A tyrosine on one of the target's helices, with a serine just before it and an arginine in the neighboring loop, marked the site. The target was a bacterial transcriptional regulator of the ArsR family, and its partner was an 81-residue minibinder.

Target sequence: MIDKQDTQAGQYDSQAQIFKVLTHPARLAILDILRDGEHCVCHMEAYLGYRQSYISQQLSVLREAGLIQDRRDGWNIFYRVANERIFEVLDAMRRITGQDSFKMMAPKTACTCPKCSRNAAANG

Starting binder: RKELERRMEEAFKKALEYFRKFAKLWYKIYGEEVPVDAANSTLDEVRELVKNYEGGEDALYYFQKALEYEDEGHRLKRLLN

Predicted starting complex, target first:
Amino acid sequence: MIDKQDTQAGQYDSQAQIFKVLTHPARLAILDILRDGEHCVCHMEAYLGYRQSYISQQLSVLREAGLIQDRRDGWNIFYRVANERIFEVLDAMRRITGQDSFKMMAPKTACTCPKCSRNAAANG
Amino acid sequence: RKELERRMEEAFKKALEYFRKFAKLWYKIYGEEVPVDAANSTLDEVRELVKNYEGGEDALYYFQKALEYEDEGHRLKRLLN
Repeated sequence: MIDKQDTQAGQYDSQAQIFKVLTHPARLAILDILRDGEHCVCHMEAYLGYRQSYISQQLSVLREAGLIQDRRDGWNIFYRVANERIFEVLDAMRRITGQDSFKMMAPKTACTCPKCSRNAAANG
Repeated sequence: RKELERRMEEAFKKALEYFRKFAKLWYKIYGEEVPVDAANSTLDEVRELVKNYEGGEDALYYFQKALEYEDEGHRLKRLLN
């Protein structure tokens, strides 16, 4: 006999997992940073002002939930969202809370990550 | 150059390992994930937050080690620039 709770819980388990991950403000902020592409931890540190190890812990949670992916480039690790449809969920929540649009973050400190450093050199 | 990058990566890895130990004890103490305000706290502030709880001395030690390795990682990063 198939346990009815296992079958019904199975269809909701993935959705519930995603919502649990999304209930943390730091993880929402990290996802918003990733809207325009992949970034490293130092970029997120510069924009959020959170301690690096705290950001790294949140990235681990997001990666284990399947919401982001990483790639290694030498000693640098770049993170990106695994499925951009997550932003449809975030945008819907903003409309519910009365925030109709995402506003681009400004960095809190100068960003020295490889990507931002290359862009600064190119523009210099 | 490669040796400094390796040491920097190792320092940040250690910082994460200790922060995770701190976060686990934080959850036992408070029943919730570490909020950003606590994560950004000074060692003295964390001491006050955990000192009266079972496991608080260990939580403080793990937080201190996480800060030490994180500071070392940033120091090495500045040398690479």

All structures and binding outcomes here were computed, and none was measured. Each candidate was built on, and compared with, the best design so far, called the reference.

At the start, the binder's first helix lay along target Q52, S53, Y54, S56 and Q57 and reached R72 and W75. A binder loop ran past target Y54, and the third helix met target R51 through S53.

## Candidate 1

E33->N, A39->I and T42->W were predicted to make the binder far less potent than the reference. Binder E33 had formed a salt bridge with target R27, while A39 had rested against target Y54. No reliable pose emerged. Lost charge or added bulk in the loop could have been responsible.

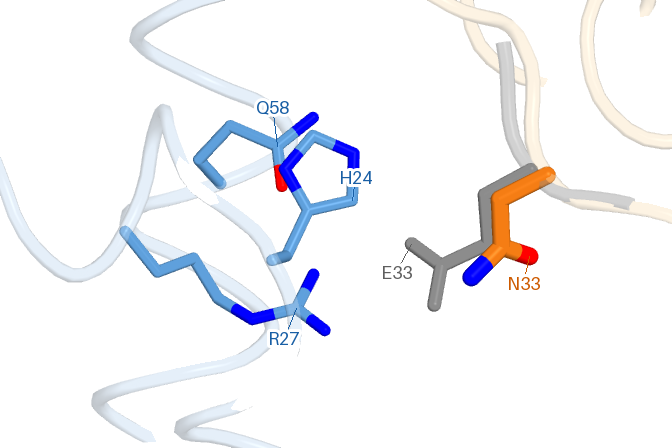
E33->N is overlaid on the earlier pose near target H24, R27 and Q58, with the old side chain gray, the new one orange and target residues blue. Here and below, any dashes link polar atoms that lie close in one sampled model; the text goes by what most predictions agree on, which may be fewer bonds.

## Candidate 2

With I29->M, the modeled grip was about as tight as the reference's. Neither side chain at this first-helix position made steady contact with the target, which probably explained the tolerance.

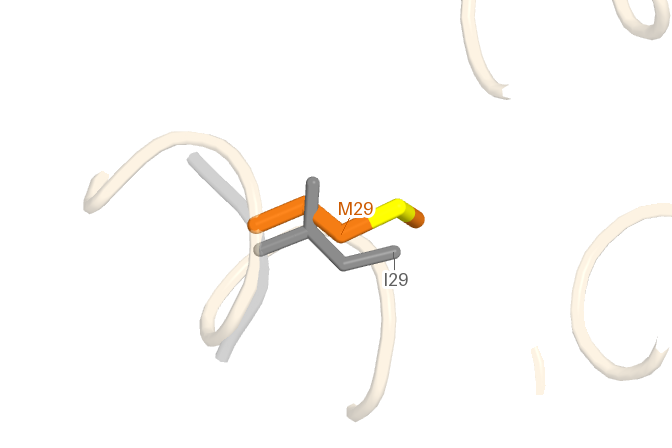
I29->M is shown with no target residue near enough to draw.

## Candidate 3

L16->T, R20->E and N40->E were together predicted to reduce affinity. In the first helix, threonine kept leucine's contact with target S56 but lost Q57, although the new E20 touched Q57 and hydrogen-bonded to target S60. In the loop, E40 kept asparagine's hydrogen bond to the backbone of target R51 but lost the one to G49. The new contacts apparently did not repay the losses.

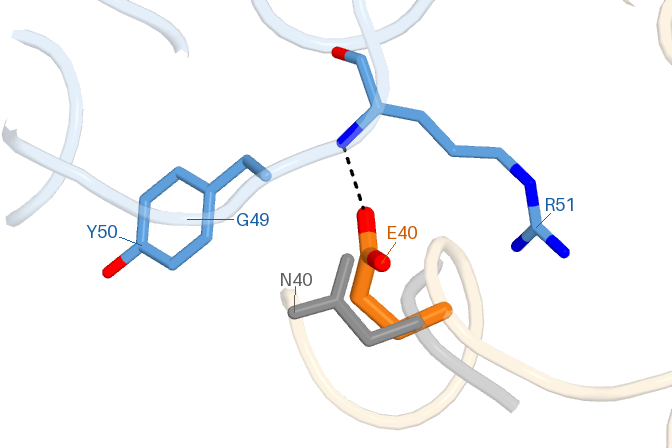
N40->E is shown beside target G49, Y50 and R51.

## Candidate 4

Calculations indicated that E5->L, A15->Y and P35->V strongly disfavored complex formation. Binder E5 had hydrogen-bonded to target W75, which a leucine side chain cannot do. Binder A15 had only grazed target S53, but a tyrosine there may have been crowded. Without a dependable pose, the cause stayed open.

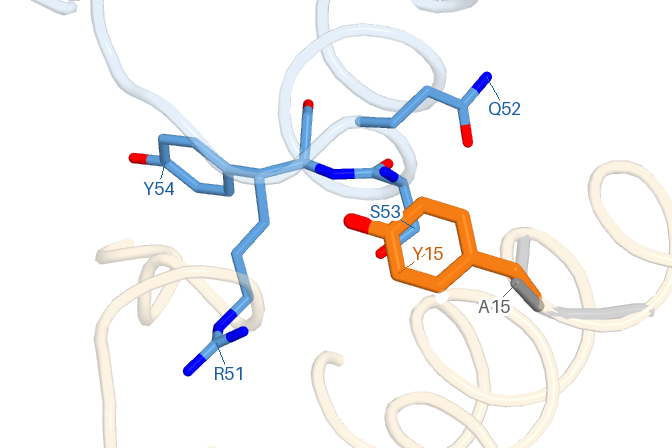
A15->Y is overlaid on the earlier pose near target R51, Q52, S53 and Y54.

## Candidate 5

P35->D, N40->D and E70->D rendered the binder much less potent in the model. Binder D40 lost asparagine's hydrogen bonds to the backbone of target G49 and R51; aspartate lacks the amide's donor group. In the third helix, the shorter D70 still bonded to the side chain of target S53, but no longer to its backbone. Either loss may have mattered, as may removing the loop's proline.

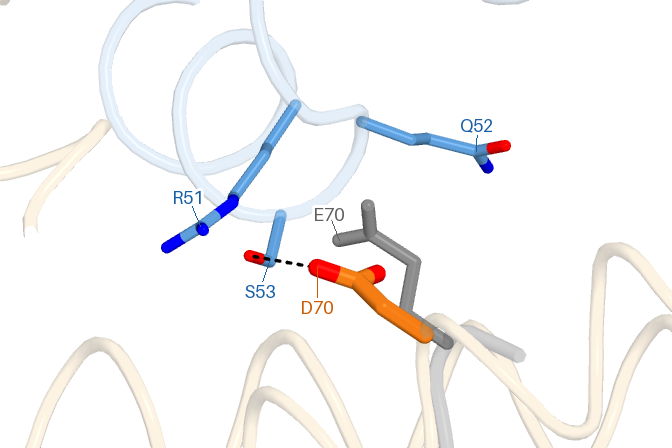
E70->D is shown beside target R51, Q52 and S53.

## Candidate 6

Once A38->E, A66->M and H74->Y were made, the binder was expected to grip more tightly than the reference. In the third helix, M66 reached target R51 and S53, where alanine had made no steady contact. Y74 packed against and hydrogen-bonded to target E45, which histidine had only brushed. Binder E70 also gained a salt bridge to target R51, while E38 stayed clear of the target.

Longer side chains plausibly filled out the interface, though no substitution was tested alone. All three were carried into the new reference.

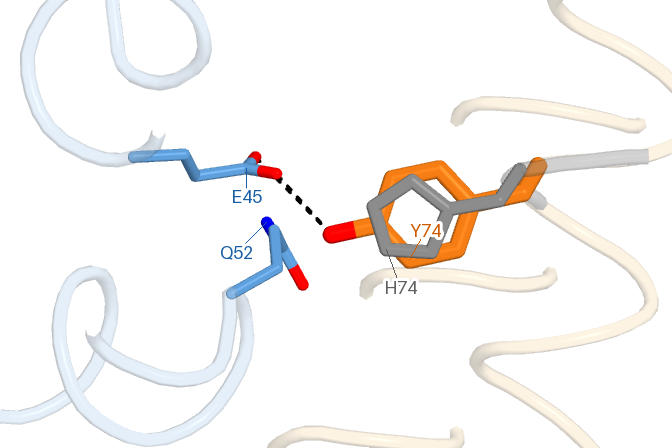
H74->Y is shown beside target E45 and Q52.

## Candidate 7

F12->Y was predicted to be neutral for affinity. Both rings lay against target Q52 from the first helix, and the added hydroxyl found no hydrogen-bond partner on the target. The reference kept phenylalanine.

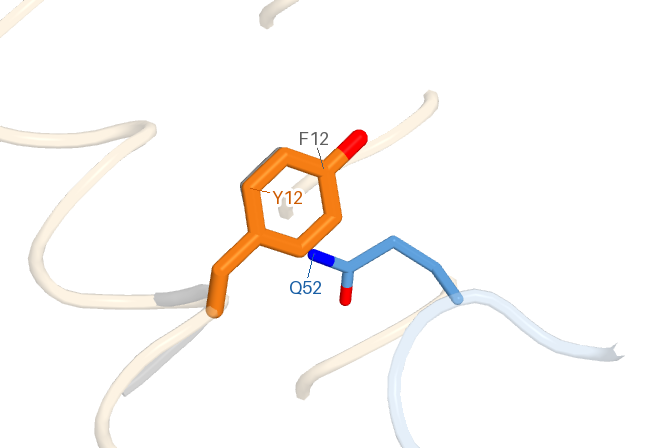
F12->Y is shown beside target Q52.

## Candidate 8

Calculations indicated that E9->Q was neutral toward complex formation. This first-helix position gave up its salt bridge to target R72, but glutamine packed against target W75 and bonded to its backbone. One interaction seemed to replace the other, and E9 stayed.

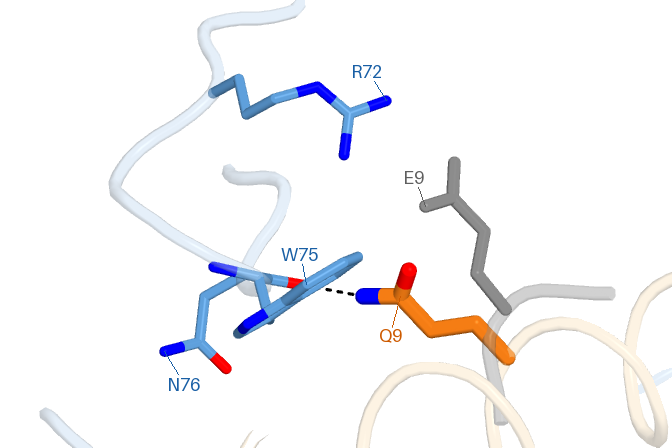
E9->Q is shown beside target R72, W75 and N76.

## Candidate 9

K77->Q was predicted to make the binder more potent than the reference. This third-helix lysine had only skimmed target C42, and glutamine made no steady contact, so direct contacts did not explain the gain. Elsewhere, binder R6 met target W75, and the backbones of binder V34 and P35 bonded to target H24 and Y54, respectively. Removing a positive charge near an arginine-bearing site may have helped. Q77 joined the reference.

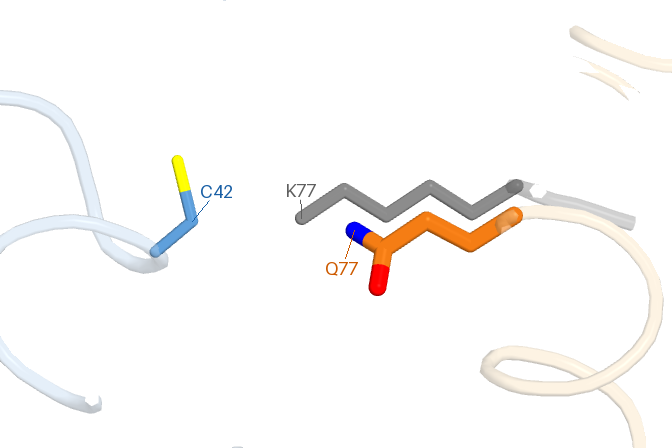
K77->Q is shown beside target C42.

## Candidate 10

With E70->W, the predicted grip was far looser than the reference's, and no credible pose remained. Binder E70 had paired with target R51 and bonded to both the side chain and backbone of target S53. A bulky, uncharged indole presumably could not stand in for that carboxylate.

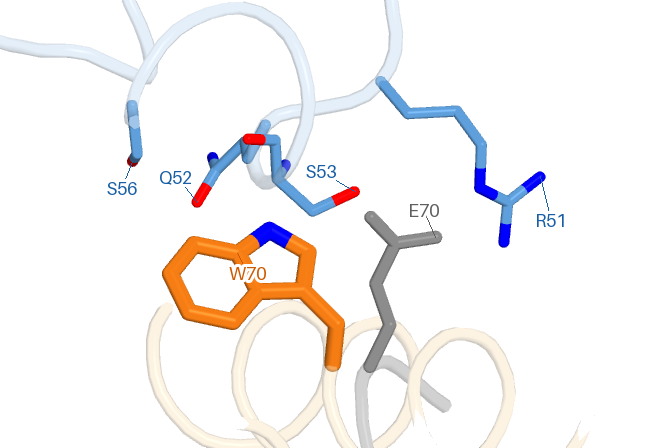
E70->W is shown near target R51, Q52, S53 and S56.

## Candidate 11

E9->W, M66->D and E70->T were predicted to reduce affinity sharply. They removed the binder's salt bridges to target R72 and R51, along with the methionine that had covered target R51 and S53. The complex could not be modeled reliably, and the individual effects could not be separated.

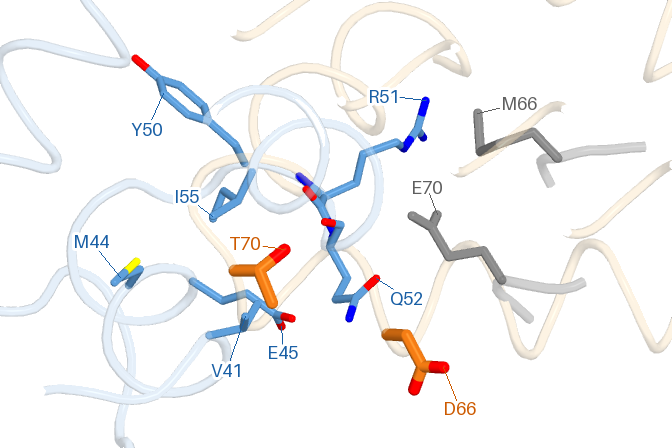
E70->T and M66->D are overlaid on the earlier pose near target residues including E45, Y50, R51 and Q52.

## Candidate 12

Calculations indicated that L16->Q strongly disfavored complex formation. Leucine had packed against target S56 and Q57. Glutamine bonded to the backbone of S56 but lost Q57, and binder R20 lost its bond to target S60. Nonpolar packing appeared to be worth more here than a new hydrogen bond, even against polar target residues.

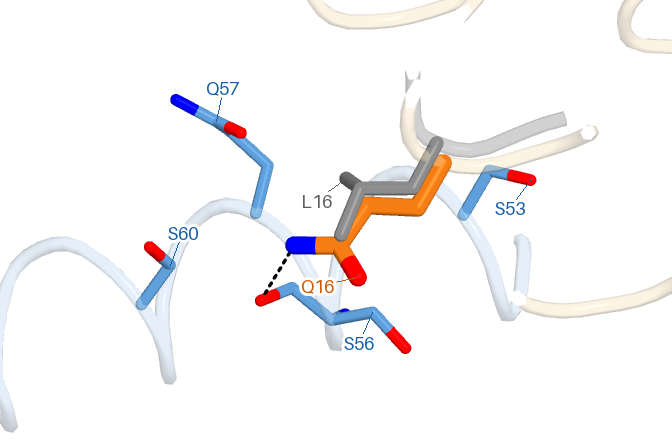
L16->Q is shown beside target S53, S56, Q57 and S60.

## Candidate 13

F12->K, L16->Q and F19->A made the binder less potent in the model. Binder K12 left target Q52, Q16 touched only target S56, and A19 lost the ring's packing against target S53, Y54 and Q57. The decline was nevertheless smaller than with L16->Q alone. New contacts, such as binder M8 with target W75, may have compensated, but the effects evidently did not simply add.

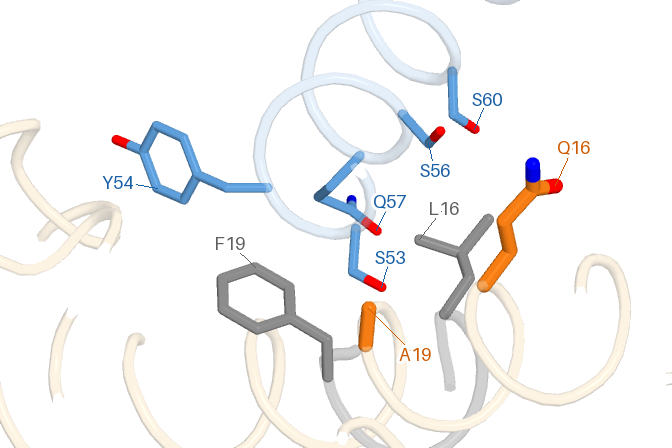
L16->Q and F19->A are shown beside target S53, Y54, S56, Q57 and S60.

## Candidate 14

Once E70->L was made, the binder was expected to hold the target far more loosely, and no trustworthy pose was found. Leucine is near glutamate in size but offers target R51 and S53 neither charge nor side-chain hydrogen bonds. Bulk alone therefore seemed an unlikely explanation for the earlier tryptophan result.

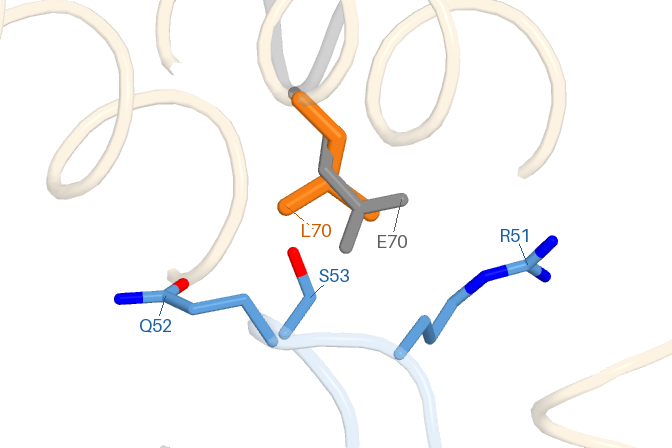
E70->L is overlaid on the earlier pose near target R51, Q52 and S53.

## Candidate 15

F12->R was predicted to lower affinity. Arginine hydrogen-bonded to target Q52 in place of the ring's packing, and binder R6 and E9 lost contact with target W75. Since tyrosine had been tolerated, the position seemed to prefer a flat aromatic face to a flexible, charged chain.

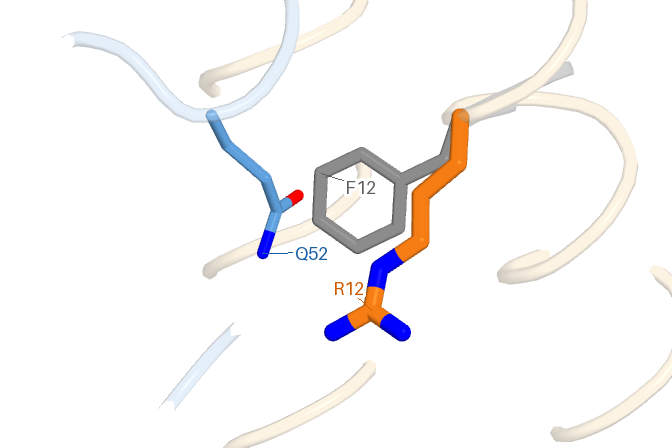
F12->R is shown beside target Q52.

## Candidate 16

Calculations indicated that L16->I, A39->F and E70->G heavily disfavored complex formation, leaving no convincing pose. Glycine erased binder E70's bonds to target R51 and S53, which might have been enough. The effects of isoleucine near target S56 and phenylalanine near target Y50 and Y54 remained unknown.

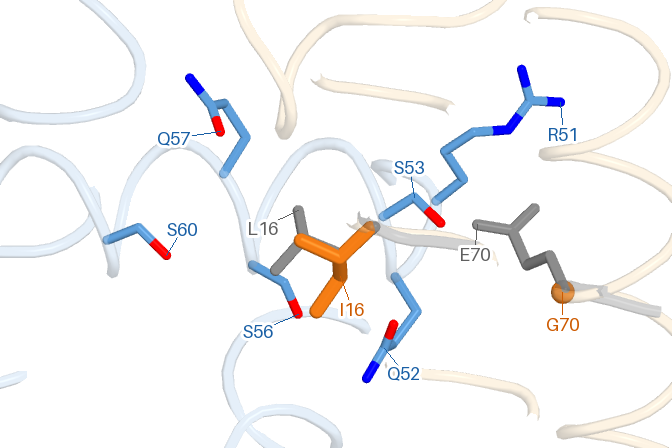
E70->G and L16->I are overlaid on the earlier pose near target R51, Q52, S53, S56, Q57 and S60.

## Candidate 17

E9->Y, A39->V and F63->Q were predicted to leave the binder far less potent. Binder Y9 touched target W75 but lost the salt bridge to R72, a loss tolerated with glutamine. Binder Q63 made no steady contact. V39 still lay against target Y50 and Y54, yet binder V34 and P35 lost backbone bonds to target H24 and Y54, respectively. The loop may have been unsettled, though by which substitution was unclear.

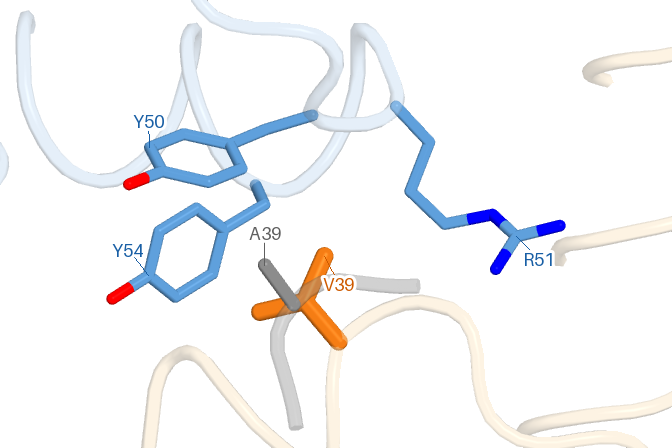
A39->V is shown beside target Y50, R51 and Y54.

## Candidate 18

With E9->F, F19->S and E33->R, the computed grip was much looser than the reference's, and the pose was uncertain. The binder gave up its acidic partners for target R72 and R27, and the ring that had covered target S53, Y54 and Q57. Arginine at binder position 33 may also have repelled target R27.

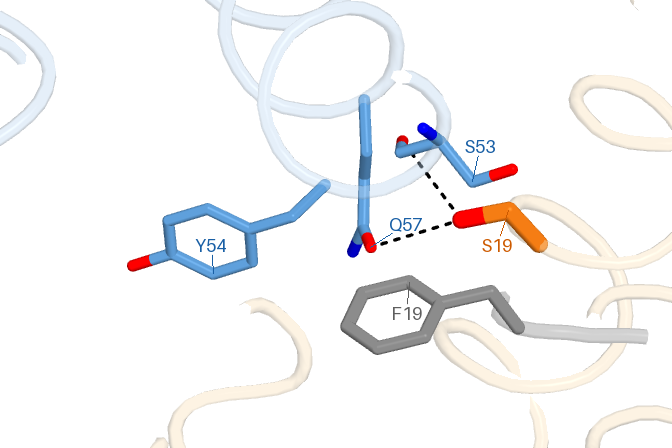
F19->S is overlaid on the earlier pose near target S53, Y54 and Q57.

## The resulting design

Candidate 9 was the best overall, carrying A38->E, A66->M, H74->Y and K77->Q. It was predicted to bind far better than the starting design, with a confidently modeled interface.

Final binder: RKELERRMEEAFKKALEYFRKFAKLWYKIYGEEVPVDEANSTLDEVRELVKNYEGGEDALYYFQKMLEYEDEGYRLQRLLN

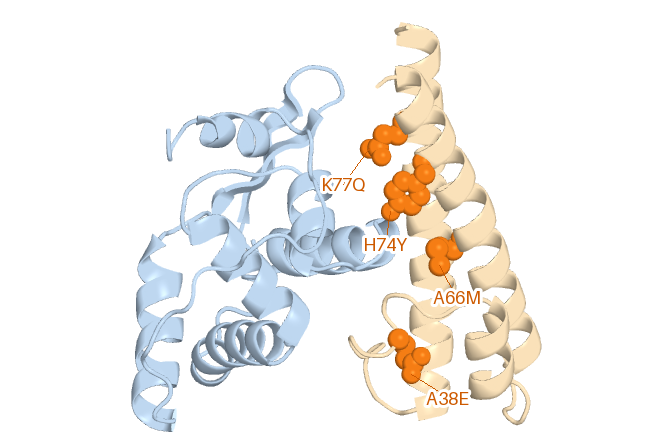
The whole final complex is shown with the target pale blue, the binder pale orange and side chains that differ from the start as orange spheres.

## What the target wanted

The predictions most clearly favored glutamate at binder position 70, engaging target R51 and S53, and leucine at 16, against target S56 and Q57. They also favored an aromatic ring at 12, against target Q52, and an uncharged glutamine over lysine at 77. Position 9 accepted glutamate or glutamine near target R72 and W75.

Evidence from combined substitutions was less specific. It supported binder M66 over target R51 and S53, Y74 against target E45, and F19 beside target Y54. It also supported leaving the binder loop intact, with E33 facing target R27, a small A39, and N40 bonding to the target backbone.

The predictions argued against nonpolar replacements for binder E70, and against trading the packing at positions 12 and 16 for polar side chains, even ones that added a hydrogen bond.